How does a small protein grip a surface where nonpolar patches lie among long, flexible, positively charged side chains? That is the problem posed by this site on S-adenosylmethionine tRNA ribosyltransferase from Rhodospirillales. Every structure and outcome below comes from computation, and nothing has been measured in an experiment.

Target sequence: MTSDPAEKAILSQLAAAGAHKSICPTEAARALAGNPPGDKWRASLSPIRLAAQRLAKAGRIEILRKGKPVALEDARGVIRLRLPISE

Starting minibinder, 92 residues: HGLTVDFQWWTPDPEFAIWLTFEVEDRGEAEATVTYAALDRGRERSGSFTASVKKVTEDGILEAAYELDPILDKKIDDLIAELKAEEAAEEQ

In silico complex, binder last:
């Protein structure tokens, strides 16, 4: 299991969502920030993006655009994260 | 109250933290106020506009965000250009 808090937040949120479900990175950012009131979770967006990229490179998650997995270099705009599925 | 949904927007350059907020008032009109914001090293720029939403649900707002790709792409690029211009001016 990863020791990086941002990677842990992503994987924990995905586990809670369940297999074949996607999350928005903002859900992981809120969790990493401790579910604060207001907009303090926004400071966690950069660490979350970097963590998501590391996890995707390692094959631990997929990045989705409009419901479809995309390569990391094509991941732009509004994206979602999901655990890899084999079928 | 209405519905508020936040998204992270990814640019090719991860230096900028970028997010979107969709706010829909519960008035029977399916329109959202869309706020887009970029933050870099303590500097923040934002803008807003209104857009149609077919369904007032989180999924409907996500669909609207996808449909707004070209508009958001342009507006966010403009914000980033403003932040970069501010940074360049300060270096002189």
């Amino acid at each position: 299991m990863t020791s990086d808090p941002a990677e842990k937040a992503i994987l924990s949120q995905l586990a809670a969502a369940g297999a074949h479900k996607s999350i928005c990175p903002t859900e992981a950012a809120r969790a990493l920030a401790g579910n604060p009131p207001g907009d303090k979770w926004r400071a966690s967006l950069s660490p979350i993006r970097l963590a998501a990229q590391r996890l995707a490179k390692a094959g631990r998650i997929e990045i989705l655009r409009k419901g479809k997995p995309v390569a990391l270099e094509d991941a732009r705009g509004v994206i979602r994260l999901r655990l890899p599925i084999s079928e | 109250h209405g519905l508020t949904v936040d998204f992270q927007w990814w640019t090719p350059d991860p230096e900028f933290a970028i997010w979107l907020t969709f706010e829909v008032e519960d008035r029977g009109e399916a329109e959202a106020t869309v706020t887009y914001a970029a933050l870099d090293r303590g500097r923040e720029r934002s803008g807003s506009f209104t857009a149609s939403v077919k369904k007032v649900t989180e999924d409907g707002i996500l669909e609207a965000a996808y449909e707004l790709d070209p508009i958001l792409d342009k507006k966010i690029d403009d914000l980033i250009a403003e932040l970069k211009a501010e940074e360049a001016a300060e270096e002189q």

The binder begins with its first strand and the following loop laid across the site, where its W10 makes a backbone hydrogen bond with target G77. Binder D6 forms a salt bridge with target R30, while D69, on the binder's helix, pairs with target R65 and K66. Each step mutates the incumbent, the best design so far, and is judged against it.

## Step 1: W10M and T11V

The loop mutations W10M and T11V come out behind in the prediction, so the starting design stays. Methionine keeps the backbone bond to target G77 but does not reach target A52, Q53 and I63 as tryptophan does. Valine preserves threonine's backbone hydrogen bond to target R49. The smaller footprint may matter in this setting, but neither mutation is tested alone.

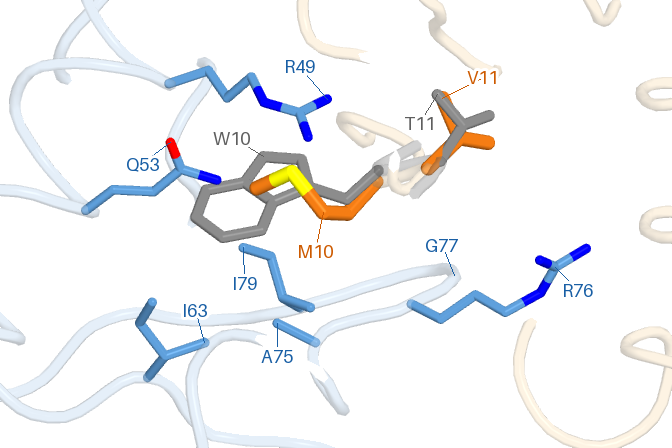
W10M and T11V near target R49, Q53, I63 and G77, with old side chains gray, new ones orange and target residues blue. Only one of the repeated predictions is pictured each time, with dashes for its possible hydrogen bonds; some don't hold up in repeat predictions, and the text doesn't count them.

## Step 2: Q8Y and W9Y

Together, Q8Y and W9Y in the first strand are expected to enhance affinity, and both enter the incumbent. Y8 gives up glutamine's hydrogen bond to the backbone of target L45, but still lies against P25 and L45 and now reaches R49. Y9 trades tryptophan's contact with target V78 for contact and a hydrogen bond with R76. Tyrosine plausibly suits these arginines because it offers both a flat ring and a polar hydroxyl, though the credit belongs to the pair.

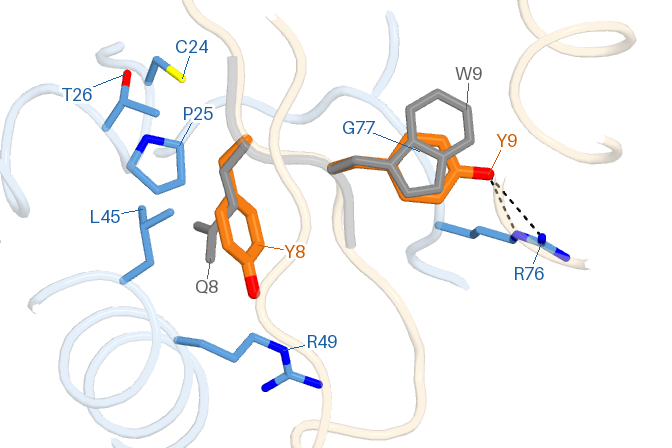
Q8Y and W9Y with target P25, L45, R49 and R76.

## Step 3: F7L and W10P

With F7L and W10P the ranking is essentially unchanged, and neither is kept. On the strand, L7 still meets target V78 and adds C24. In the loop, proline retains target L72, I79 and the G77 backbone bond but lets go of R49, A52, Q53, I63 and A75. Binder Y9 also leaves target R76. New contacts from binder D6 to target T26 and R30 may offset these losses.

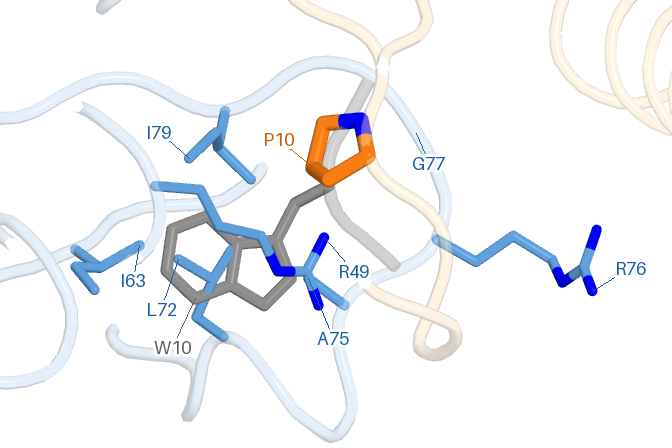
W10P among target R49, I63, L72 and I79.

## Step 4: Y9F and L20Y

The calculation strongly disfavors Y9F with L20Y. Lacking the hydroxyl, F9 still rests against target R76 and G77 but loses the hydrogen bond to R76. On the second strand, Y20 presses against target V78, which leucine only grazes. The missing hydroxyl, the added bulk at binder position 20, or both could be responsible, and the incumbent stands.

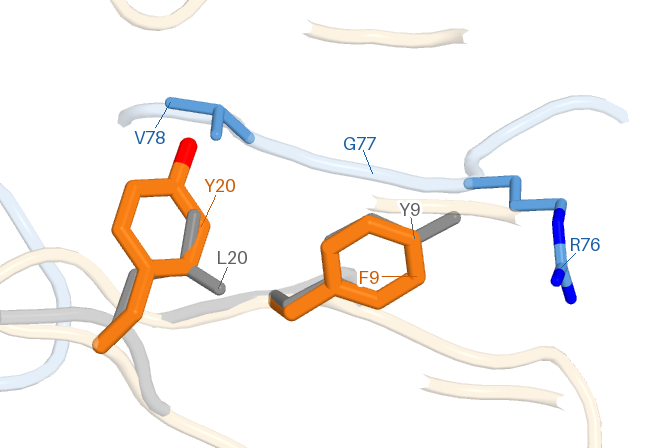
Y9F and L20Y beside target R76, G77 and V78.

## Step 5: F7L and T11V

Combining F7L with T11V ranks better and gives a new incumbent. Leucine covers target V78, as phenylalanine does. Valine replaces threonine's hydroxyl with a methyl group, keeps the backbone bond to target R49 and gains contact with R76. Elsewhere, the backbone of binder D6 bonds to target T26, and binder Y8 reaches target I79, suggesting a better seated strand. Both mutations have appeared before without a gain, which hints that the accompanying replacements of W10 carried a cost.

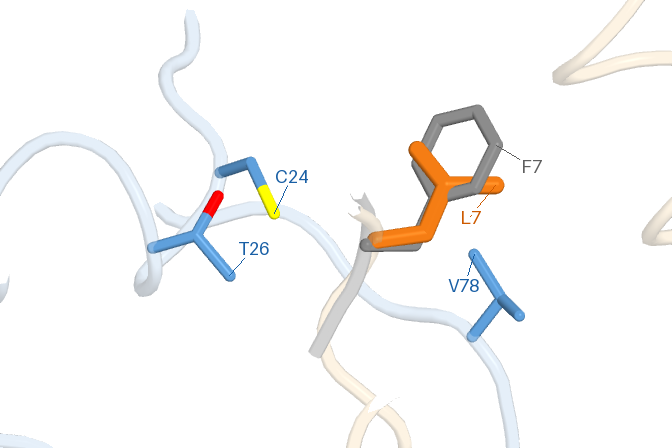
F7L with target C24, T26 and V78.

## Step 6: Y8E and V11G

Y8E and V11G are expected to reduce affinity and are dropped. Glutamate stays beside target P25 and L45 but loses the ring's contacts with R49 and I79. Glycine holds the backbone bond to target R49 but has no side chain to offer R76, from which binder Y9 also detaches. Notice that the new acid forms no salt bridge, despite the arginines nearby.

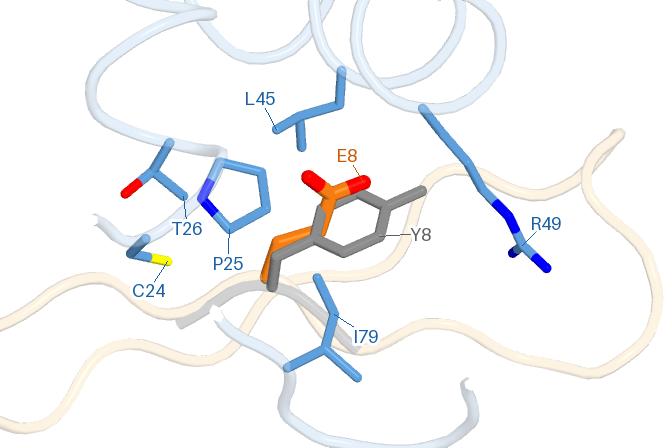
Y8E near target P25, L45, R49 and I79.

## Step 7: L7Q and A65R

The design carrying L7Q and A65R falls far behind in the prediction. Q7 still touches target V78, but sets a polar amide beside a nonpolar residue. On the helix, binder A65 only brushes V78, and the arginine replacing it finds no lasting partner. The backbone bonds from binder D6 to target T26 and from binder D73 to target R76 vanish, although others form. A polarity mismatch and extra positive charge near a basic surface are both plausible causes.

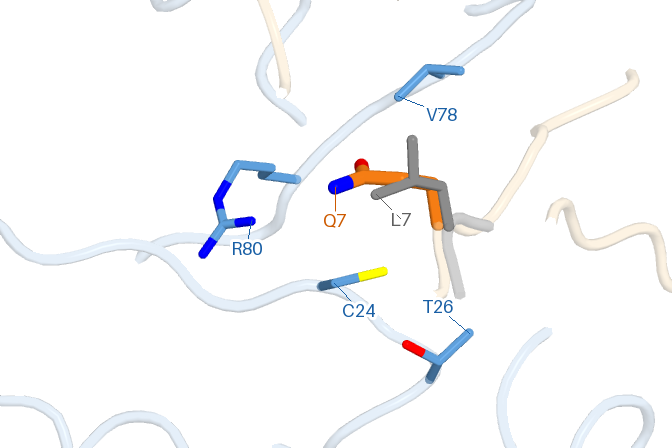
L7Q alongside target T26, V78 and R80.

## Step 8: A17L and D77E

A17L and D77E finish about level with the incumbent, which is retained. On the second strand, leucine extends alanine's contact with target L45 to S46 and R49. On the helix, glutamate loses the salt bridge that aspartate makes with target R76, and binder Y9 parts from that arginine too. The gains and losses may cancel, or each may count for little.

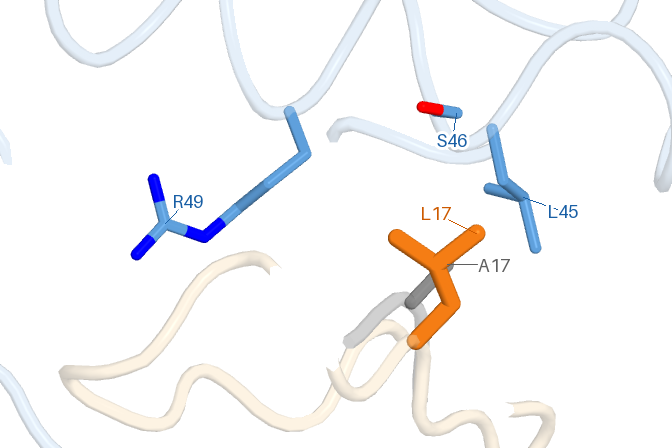
A17L with target L45, S46 and R49.

## Step 9: W10D and Y66S

Introducing W10D and Y66S is expected to reduce affinity sharply. D10 gains a salt bridge with target R49 and keeps I79 and the G77 backbone bond, but abandons A52, Q53, I63, L72 and A75. On the helix, serine keeps tyrosine's contact with target K66 and loses V78. Stripping water from a carboxylate in a partly nonpolar pocket may cost more than the salt bridge repays, though the lost helix ring could also contribute.

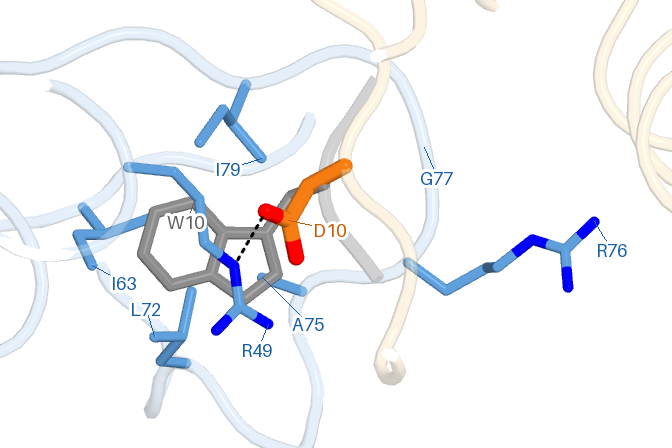
W10D among target R49, I63, L72 and I79.

## Step 10: Y8F and Y66E

Y8F paired with Y66E ranks worse. F8 retains all of tyrosine's partners and adds contact with target T26 and a backbone bond with I79, although binder D6 loses its bond to T26. Binder E66 hydrogen bonds to the backbone of target K66 but no longer covers V78. Since position 8 remains well engaged, suspicion leans toward the helix mutation, but the pair cannot settle this.

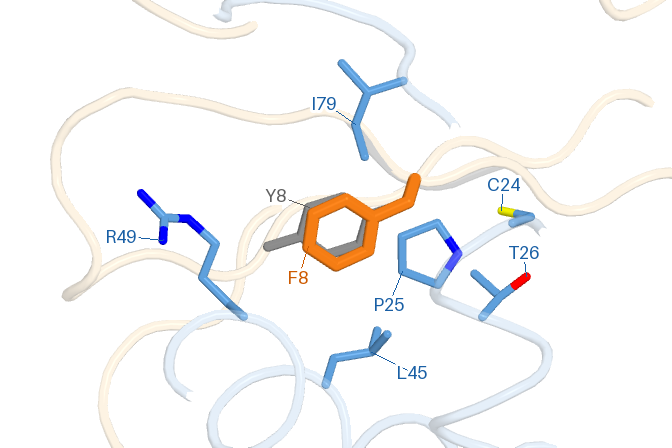
Y8F beside target P25, T26, L45, R49 and I79.

## Step 11: F16S and D69W

F16S and D69W are heavily disfavored by the calculation. Tryptophan lies along target R65, R76 and G77, but sacrifices aspartate's salt bridges to target R65 and K66. In the binder's loop, F16 hardly reaches target R49, and serine makes no persistent contact. Binder L7 also slips off target V78. Lost charge pairing is a reasonable explanation, though removing F16 might disturb the binder's own loop.

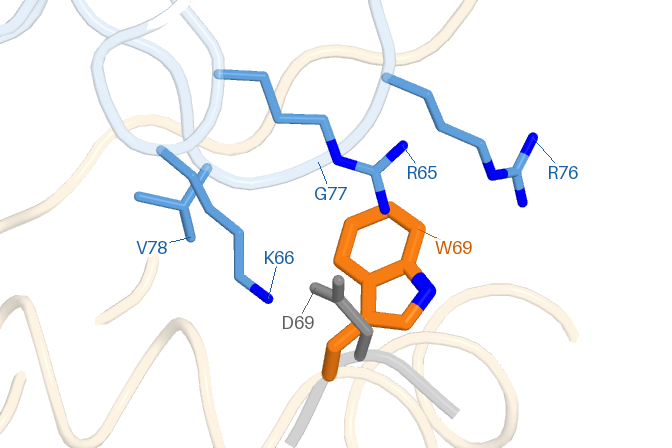
D69W with target R65, K66, R76 and G77.

## Step 12: W10M and E90A

The prediction shows no clear change for W10M with E90A, so the incumbent stays. Methionine holds target R49, A75, I79 and the G77 backbone bond while releasing A52, Q53, I63 and L72. Helix position 90 has no stable contact with the target in either form. The contacts do not explain why so much can be shed, and the result cautions against blaming step 1 on methionine alone.

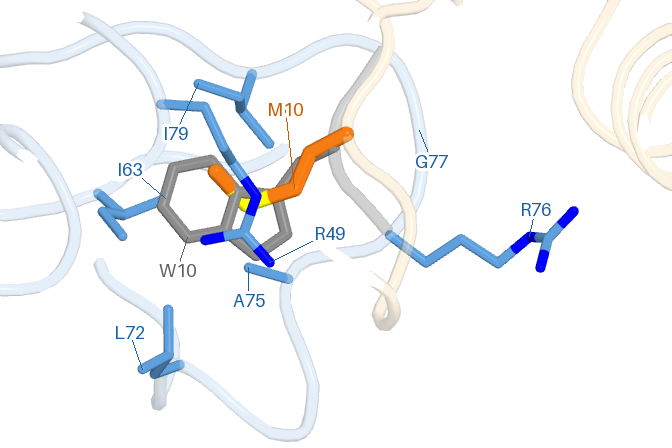
W10M near target R49, I63, L72, A75 and I79.

## Step 13: Y8D and Y9W

Y8D with Y9W ranks far worse. Aspartate forms a salt bridge with target R49 and stays by P25, but loses L45 and I79. W9 returns to target V78 at the expense of R76. The loop's bonding shifts too: binder V11 releases target R49, while binder P12 and P14 bond to target Q53 and S46, respectively. The new polar links apparently cannot replace what the tyrosines provide.

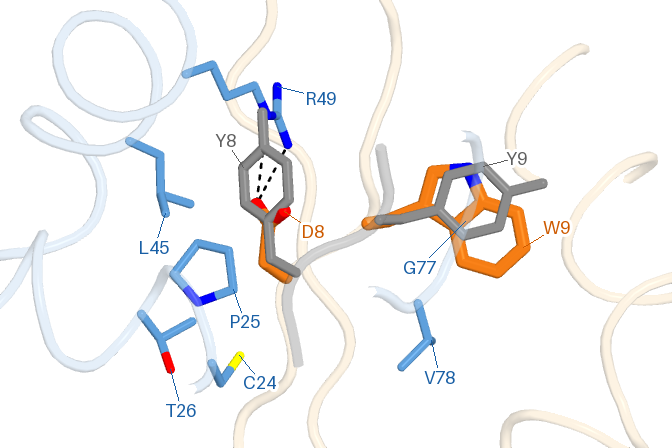
Y8D and Y9W with target P25, L45, R49 and V78.

## Step 14: Y8I and Y9E

A large drop in affinity is predicted for Y8I and Y9E. Isoleucine meets target P25, T26 and L45 and gains a backbone bond with I79, but does not reach R49. E9 touches only target G77 and makes no salt bridge with R76, which pairs with binder D73 instead. As in step 13, both tyrosines go at once, so the loss cannot be divided between them.

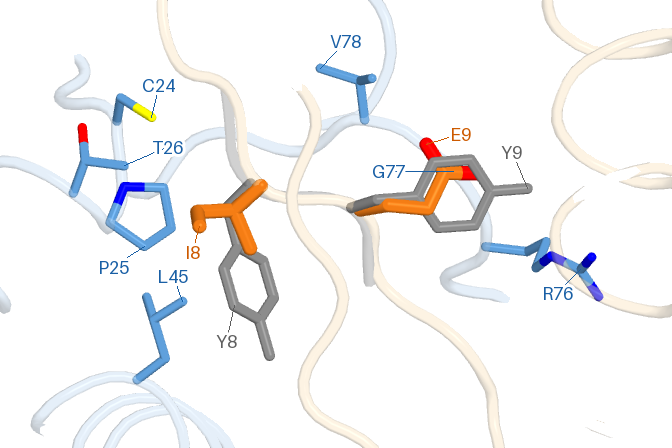
Y8I and Y9E beside target P25, L45, R76 and G77.

## Step 15: P14M and D77H

P14M and D77H come out behind in the prediction. In the loop, methionine exchanges proline's contacts with target R49 and L50 for a backbone hydrogen bond to R49. Histidine loses the helix's salt bridge to target R76, and binder Y9 and V11 also disengage from that residue. A looser loop, the missing negative charge, or both may account for the result.

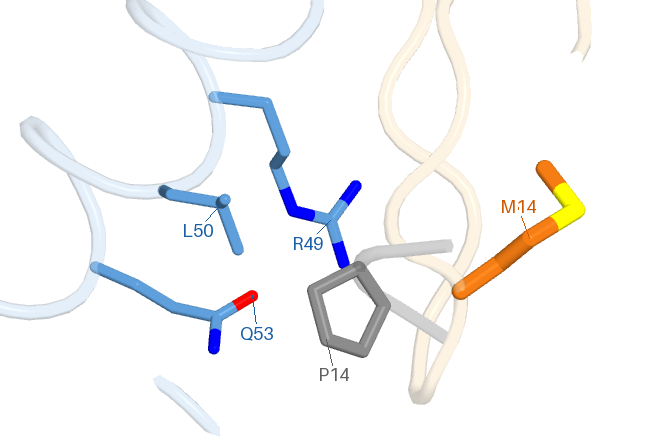
P14M near target R49, L50 and Q53.

## Step 16: F16E and D77E

The calculation disfavors F16E with D77E. Neither glutamate settles against the target. Target R76 loses binder Y9, V11 and the salt bridge from D77, while picking up binder W10 and a salt bridge from D73. Because D77E is tolerated in step 8, F16E is the likelier cause, unless A17L masks a penalty there.

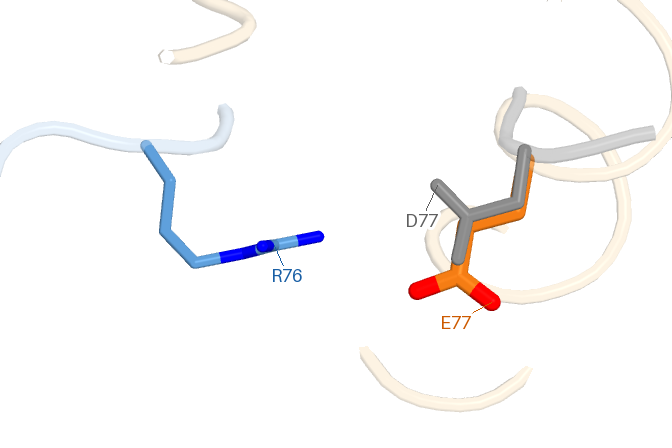
D77E with target R76.

## What the predictions favor

The best design overall is the incumbent from step 5, carrying F7L, Q8Y, W9Y and T11V. It ranks far better than the start, and its interface is predicted with confidence.

Final sequence: HGLTVDLYYWVPDPEFAIWLTFEVEDRGEAEATVTYAALDRGRERSGSFTASVKKVTEDGILEAAYELDPILDKKIDDLIAELKAEEAAEEQ

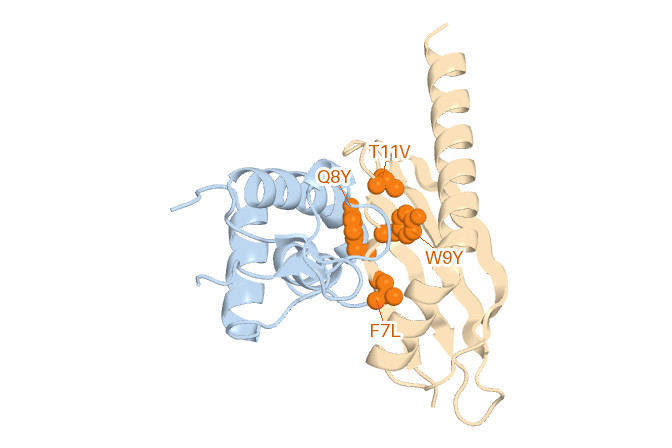
The final complex, with the target pale blue, the binder pale orange and side chains that differ from the start as orange spheres.

The modelled interface centres on binder positions 7 to 11. The predictions favor leucine at 7 against target V78, an aromatic ring at 8 across target P25, L45, R49 and I79, and tyrosine at 9 with valine at 11 beside target R76. These preferences all come from paired mutations. Position 10 bonds to the backbone of target G77 in every variant. Tryptophan fills that pocket most fully, while methionine and proline are tolerated in some combinations.

Around this core, the predictions favor keeping binder P14 and F16 in the loop, the ring of binder Y66 over target V78, and the aspartates at binder positions 6, 69 and 77, which pair with target R30, with R65 and K66, and with R76, respectively. They disfavor designs that put acids at binder positions 8, 9 or 10, or that combine a polar residue at 7 with arginine at 65. Basic as this site is, the calculation prefers aromatic and nonpolar side chains at its centre, with negative charge on the flanks.